The target is the Trp operon repressor from Luteibacter.

Target sequence: MKRRSLDPETPSDSAETSLCEALLGLSSVEEMRAFLHDLCTPAEIEVMVDRWRVVPHLLEGRSYREIHERTAVSITTIGRVARYLNQGNGGYMAAAARRNLGGDA

Starting nanobody binder, numbered sequentially along the chain: EVQLVESGGGLVKPGGSLRLSCAASGFNLAWHYMAWFRQAPGKEREFVSKISFSGSIDYADSVKGRFTISRDNAKNSLYLQMNSLRAEDTAVYYCARRLIEPDGASYIWGQGTLVTVSS

A model of the two together, with the target as the first chain:
């Protein structure tokens, strides 16, 4: 009986970049939904959706209690999203700004 | 460093107009809840107007129809056009950015600009 050792590649910036490029290459909501559902578990999708739907409420200046009442998203999740809006990588803001370019008129 | 610098205050007669400006630095003004507050001598600071991330605008009842908030994203600036000024509008006016926090009640403040409305 043969036993194999795994010696996996260390993920690099090019691997994460490749994933980002795959996402950018998708051309419709339908393609994006299909990709995310292949990539992620149902629980991972639910967490991502909850985090995203909180972003506009925080940018409108709503309190965590009001957001919880409107969305049923936990205070802990709301607090996490707020922390990354304040002191994160800017990704939430970039996506939110893009959605508002044509949507608020 | 986040900064808000107000300008445009001054002395004006009742019925007159002024335009206040607030230059923002260290952040993108268009992506935040921005507001004007004012504080008359001996009084607490009070809300005047806001413009949110989505562009939603509100005014205090005492200024509706007379004051107009706006922003210029290219100049990273917030404005308050004040028309039909009255003596009770005399105050130091503050530009403010609302912080993202649990109760939604805290702001980063500018230094203020004085508006005096008198004969």
């Amino acid at each position: 009986m043969k036993r194999r050792s795994l010696d996996p590649e260390t993920p690099s910036d090019s691997a994460e970049t490749s994933l980002c490029e795959a996402l950018l290459g998708l051309s419709s909501v339908e393609e994006m939904r299909a990709f995310l559902h292949d990539l992620c578990t149902p629980a991972e999708i639910e967490v991502m959706v909850d985090r995203w739907r909180v972003v506009p409420h925080l940018l409108e200046g709503r309190s965590y209690r009001e957001i919880h009442e409107r969305t049923a998203v936990s205070i802990t999740t709301i607090g996490r999203v707020a922390r990354y809006l304040n002191q994160g990588n800017g990704g939430y803001m970039a996506a939110a700004a893009r959605r508002n370019l044509g949507g608020d008129a | 460093e986040v900064q808000l610098v107000e300008s445009g205050g001054g002395l004006v007669k009742p019925g007159g107009s002024l335009r206040l400006s607030c230059a923002a630095s260290g952040f993108n003004l268009a992506w935040h809840y921005m507001a004007w507050f004012r504080q008359a001598p001996g009084k607490e600071r009070e809300f005047v107007s806001k413009i949110s991330f989505s562009g939603s605008i509100d005014y205090a009842d005492s200024v509706k129809g007379r004051f107009t908030i706006s922003r210029d994203n290219a100049k990273n600036s917030l404005y308050l056009q004040m028309n039909s000024l009255r003596a009770e509008d005399t105050a130091v006016y503050y530009c403010a950015r609302r912080l993202i926090e649990p109760d939604g009640a805290s702001y980063i403040w500018g230094q203020g600009t004085l508006v005096t409305v008198s004969s």

All structures and outcomes described here are computed predictions rather than measurements.

The first design, S54→K/G55→Y in the binder's CDR2, is predicted to bind worse than the start. Binder S54 originally hydrogen-bonds to target E60 through both backbone and side chain, while G55 only grazes target D104. The variant cannot be placed reliably on the target, so crowding by the two larger side chains is only a possible explanation. The start remains the running best.

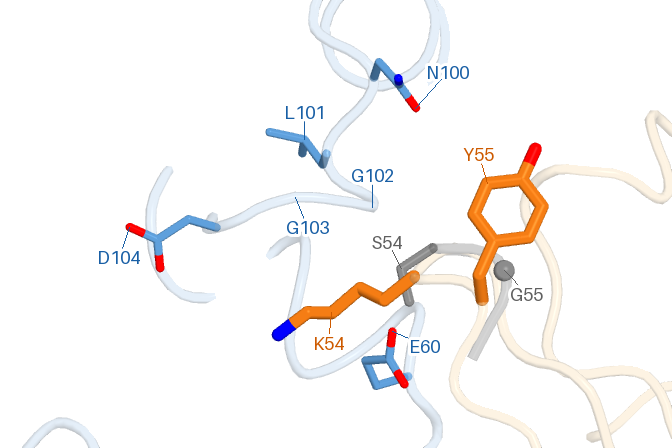
Binder S54→K/G55→Y is shown with old side chains in gray, new ones in orange, and target E60 and N100 to D104 in blue. Each close-up shows one of several predicted models, with close polar atoms joined by dashes; the text goes by what most predictions agree on, which may be fewer bonds.

S52→Y/I100→Q is also predicted to diminish binding. Binder position 52 trades its hydrogen bond with target E60 for contacts with target G103 and D104. In CDR3, I100 lies against target L58, A82 and L85, whereas glutamine keeps only L58 and the backbone bond to target N86. A polar side chain probably suits this hydrophobic helical surface poorly, although neither substitution is isolated.

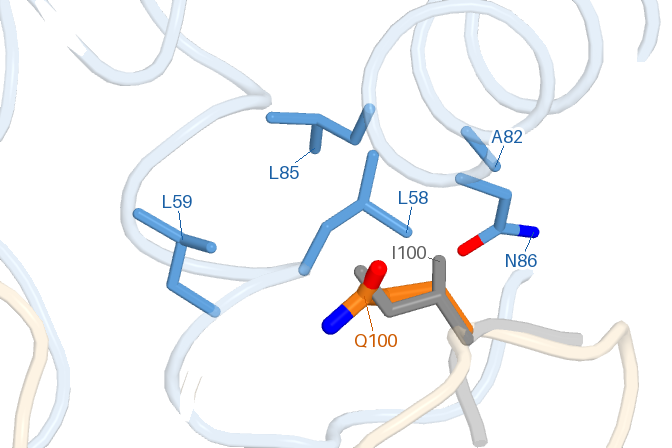
Binder I100→Q is shown among target L58, L59, A82, L85 and N86.

With I100→D/E101→L, the nanobody is predicted to bind far worse, and no dependable model of the complex emerges. Binder E101 had only brushed target Y64, so the likelier cause is the charge introduced at position 100, where aspartate would have to shed water to approach the target's leucines.

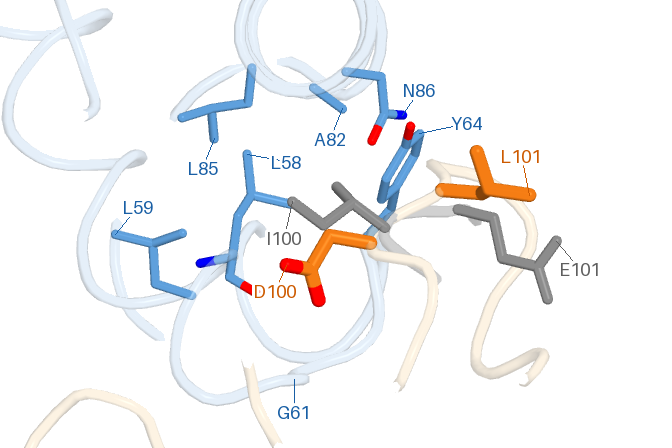
Binder I100→D/E101→L is laid onto the earlier pose, near target L58, Y64, A82, L85 and N86.

L99→Q/D103→N is predicted to boost binding and becomes the running best. Binder Q99 lightly touches target N86, where leucine had no lasting contact, and position 103 stays at the edge of target S63. Elsewhere, the binder's G26 backbone gains a hydrogen bond to target Q87, and its W31 meets target G90. The benefit may therefore come indirectly, from how the loops settle.

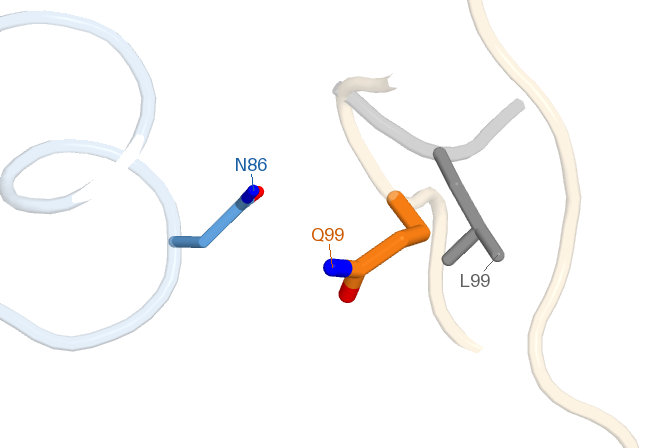
Binder L99→Q is shown beside target N86.

On this new background, F53→R/R98→S is predicted to be harmful. Binder F53 spreads across target L59, M93, A96, A97 and G103, of which arginine retains only M93. Serine at 98 also drops a hydrogen bond to the target's L59 backbone. A charged side chain seems a poor match for this largely nonpolar patch, but either loss could contribute.

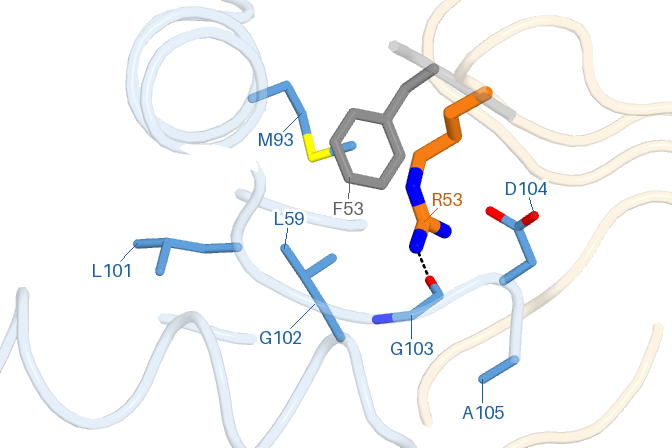
Binder F53→R is shown with target L59, M93 and L101 to A105.

The F27→L/Q99→N design is predicted to bind worse than the running best. Both positions lose their faint contacts, with target Q87 and N86 respectively, and the nanobody shifts. Binder S52 and S54 bond to target E60 again, while binder G26, W31 and H32 lose contacts with target Q87, G90 and N86. This rearrangement may matter more than the small local losses.

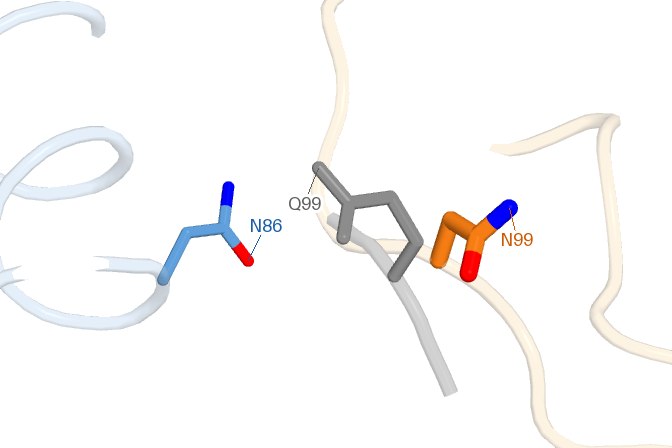
Binder Q99→N is shown next to target N86.

F53→Y/A105→L is predicted to be advantageous, and both substitutions are carried forward. Binder Y53 keeps a ring against target L59, M93 and A97 and adds a hydrogen bond to the target's L101 backbone. Binder L105 rests on target G61, which alanine hardly reached. Binder K50 also gains a bond to the target's D104 backbone, while R98 loses its bond to target L59. Either substitution could supply the benefit.

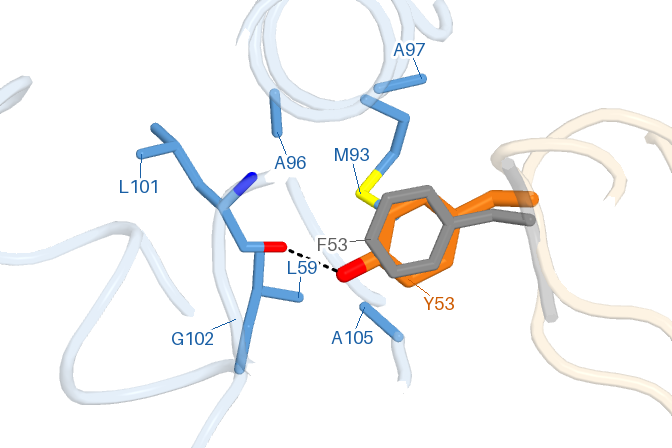
Binder F53→Y is shown with target L59, M93, A96, A97 and L101.

H32→D/Q99→N is predicted to diminish binding. Binder H32 sits against target N86 and hydrogen-bonds to its backbone, whereas aspartate merely skims target M93. Asparagine at 99 loosens the contact that Q99 now makes with target N86, and binder Y53 loses its contacts with target A97 and L101. A poorer fit around N86 is a plausible cause, despite some new packing elsewhere.

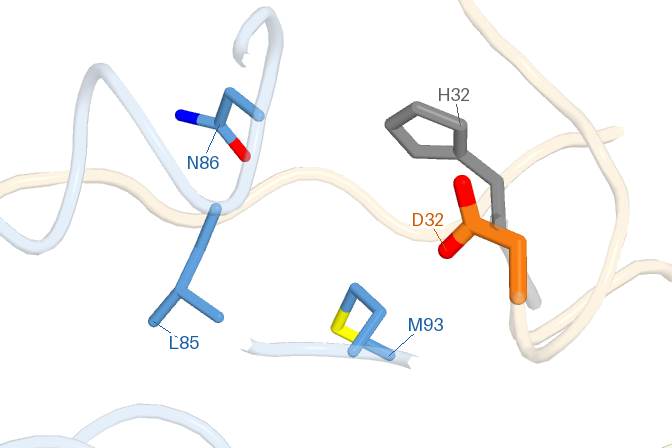
Binder H32→D is shown near target L85, N86 and M93.

The pair H32→T/Y53→L is predicted to be damaging. Threonine makes no persistent contact in place of the histidine's hold on target N86. Leucine still covers target L59 and M93 and reaches G103, but gives up A97 and the hydrogen bond to the target's L101 backbone. Binder K50 and R97 lose hydrogen bonds too, so the cost cannot be assigned to one site.

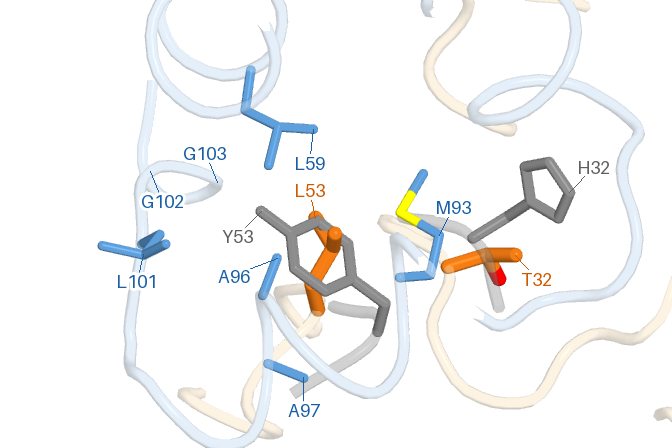
Binder H32→T/Y53→L is shown with target L59, M93, A97, L101 and G103.

Combining H32→T/L105→Q is likewise predicted to be harmful. Binder Q105 stays on target G61 and adds hydrogen bonds to the backbones of target L58 and L59. However, T32 again leaves target N86, and binder Y53 loses target A97 and L101. Every design that replaces H32 fares worse, which suggests that the histidine matters, although it is never changed alone.

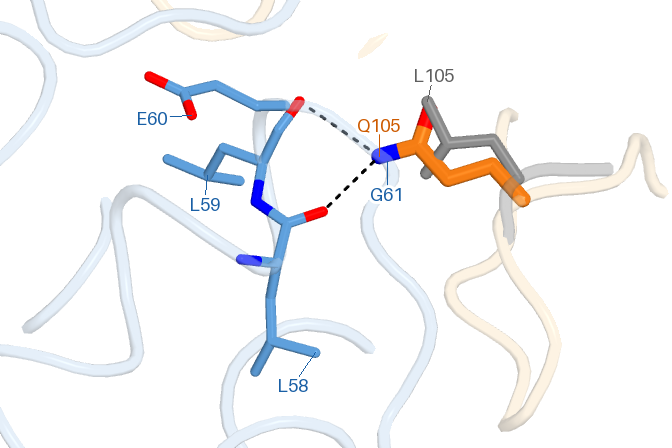
Binder L105→Q is shown alongside target L58, L59, E60 and G61.

A design carrying F27→H/I100→Q is predicted to bind worse. Binder position 27 loses only a glancing contact with target Q87. Glutamine at 100 preserves the backbone bond to target N86 and the contact with L58, but not that with L85. As with the earlier glutamine here, reduced hydrophobic packing is a reasonable explanation.

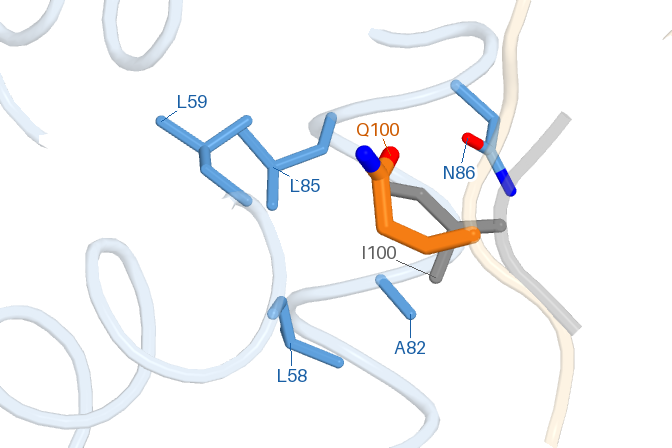
Binder I100→Q is shown facing target L58, L59, A82, L85 and N86.

Y53→N/R98→Y is predicted to be damaging. The small, polar N53 contacts target M93 and bonds to its backbone, but leaves target L59, A97 and L101. Binder position 98 is marginal to the interface both before and after. Lost nonpolar coverage may explain the result, together with the hydrogen bonds that disappear at binder G26, K50 and R97.

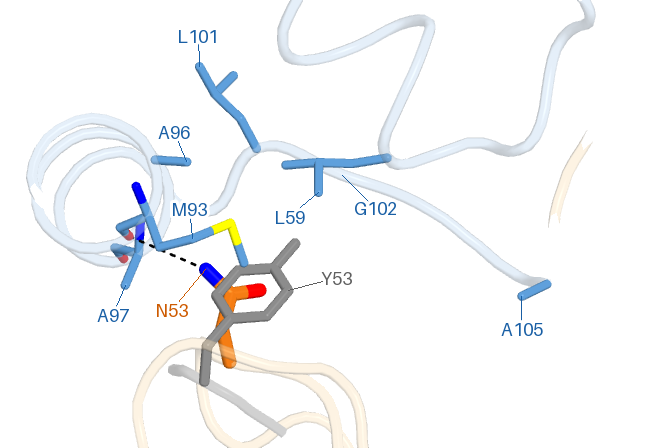
Binder Y53→N is shown among target L59, M93, A96, A97 and L101.

W31→F/Y53→I is predicted to be tolerated, leaving binding about the same, and is not carried forward. Binder F31 lies on target N89 and G90, where tryptophan covered G90, M93 and A94. Binder I53 keeps target M93 and A97 without the L59 contact or the L101 hydrogen bond. In this pairing at least, nonpolar contact at 53 appears sufficient without a ring or hydroxyl.

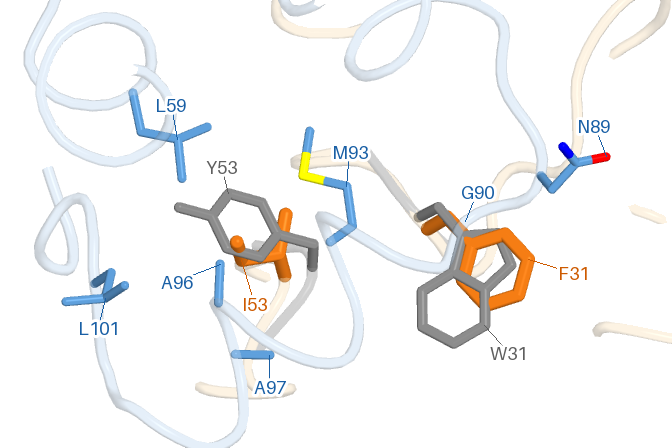
Binder W31→F/Y53→I is shown with target L59, N89, G90, M93 and A97.

R97→D/Q99→S is predicted to be helpful and gives the new running best. Binder R97 had hydrogen-bonded to target Q87 and the N86 backbone, yet aspartate has no stable target contact, and S99 only grazes target N86. These local losses do not explain the gain. It may arise in CDR2, where binder S52 now packs against target D104, and Y53 adds target A96 and moves its hydrogen bond from the target's L101 backbone to that of G102.

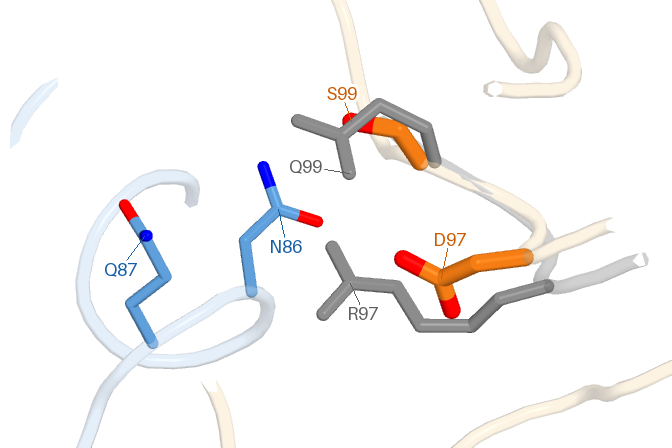
Binder R97→D/Q99→S is shown beside target N86 and Q87.

Against this running best, F27→Y/S54→R is predicted to diminish binding. Binder Y27 remains peripheral, near target Q87. Arginine at 54 replaces serine's hydrogen bond to target D104 with bonds to the target's L101 and G102 backbones, and packs more widely. Meanwhile, binder G26, S52 and Y53 each lose an interaction, so the larger residue may gain its contacts at the expense of others.

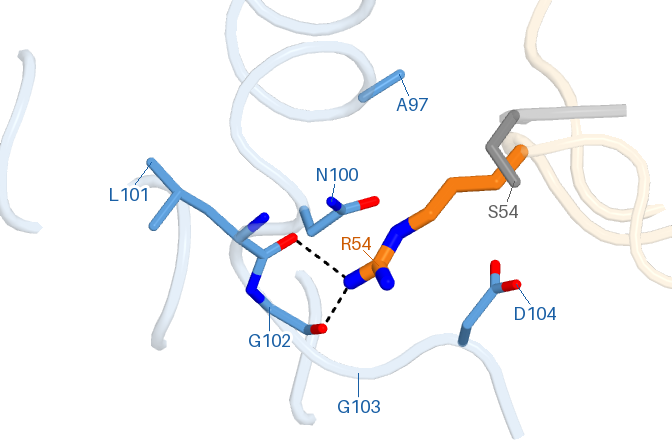
Binder S54→R is shown with target A97 and N100 to D104.

S52→R/I100→T is predicted to be severely damaging. Binder R52 still touches target D104 but lacks serine's hydrogen bond, and binder K50 loses its own bond to that residue. Threonine at 100 keeps target L58 and the backbone bond to N86 but no longer reaches A82 or L85. Weakening a polar site and a hydrophobic one together could account for the size of the effect.

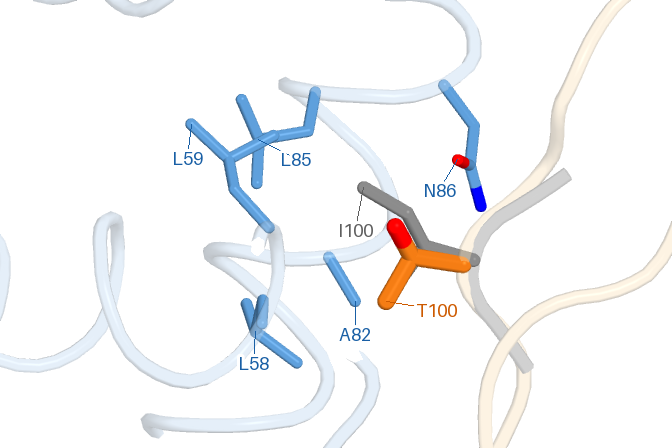
Binder I100→T is shown near target L58, L59, A82, L85 and N86.

With R98→I/P102→G, the nanobody is predicted to bind far worse. In the running best, binder R98 hydrogen-bonds to the target's G103 backbone, while P102 rests on target Y64 and shares a main-chain hydrogen bond with it. The variant has no trustworthy pose, so its contacts are unknown. Exchanging rigid proline for flexible glycine may loosen CDR3, and the lost arginine may add to the cost.

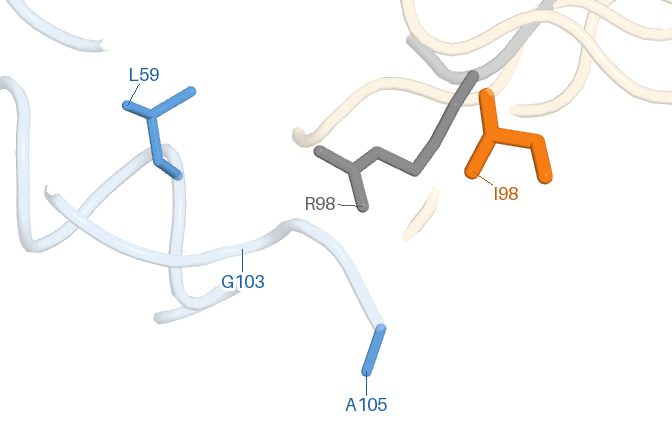
Binder R98→I is laid onto the earlier pose, near target L59, G103 and A105.

The best design overall differs from the start by F53→Y/R97→D/L99→S/D103→N/A105→L. It is predicted to bind far better than the start, with moderate confidence in the modelled interface.

Final sequence: EVQLVESGGGLVKPGGSLRLSCAASGFNLAWHYMAWFRQAPGKEREFVSKISYSGSIDYADSVKGRFTISRDNAKNSLYLQMNSLRAEDTAVYYCADRSIEPNGLSYIWGQGTLVTVSS

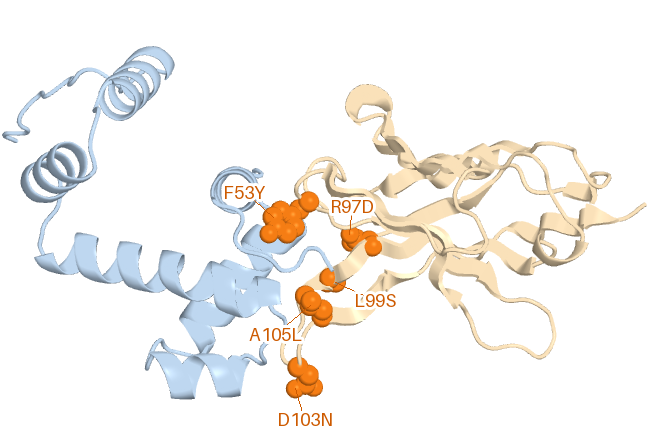
The final complex is shown with the target in pale blue, the binder in pale orange and the side chains that differ from the start as orange spheres.

Because the substitutions come in pairs, preferences at single positions are inferences. The predictions favor a binder that covers two nonpolar patches on the target's helices. Binder position 100 suits a hydrophobic side chain such as isoleucine, spanning target L58, A82 and L85 while its backbone bonds to N86. Binder positions 31 and 53 cover the region around target M93 and A97, with an aromatic residue favored at 31 and a sizeable, largely nonpolar one at 53. Tryptophan with tyrosine and phenylalanine with isoleucine fare about equally.

Around these patches, the predictions favor binder H32 on target N86, P102 on target Y64 and L105 on target G61, with the binder's G26 backbone bonded to target Q87. They also favor small serines at binder 52 and 54, which join K50 and R98 in hydrogen-bonding to the target's C-terminal tail. They disfavor polar or charged residues at binder 100, arginine or asparagine at 53, bulky residues at 52 and 54, and replacement of F27, H32, R98 or P102. Extra hydrogen bonds at one position do not reliably improve predicted binding when contacts elsewhere are lost.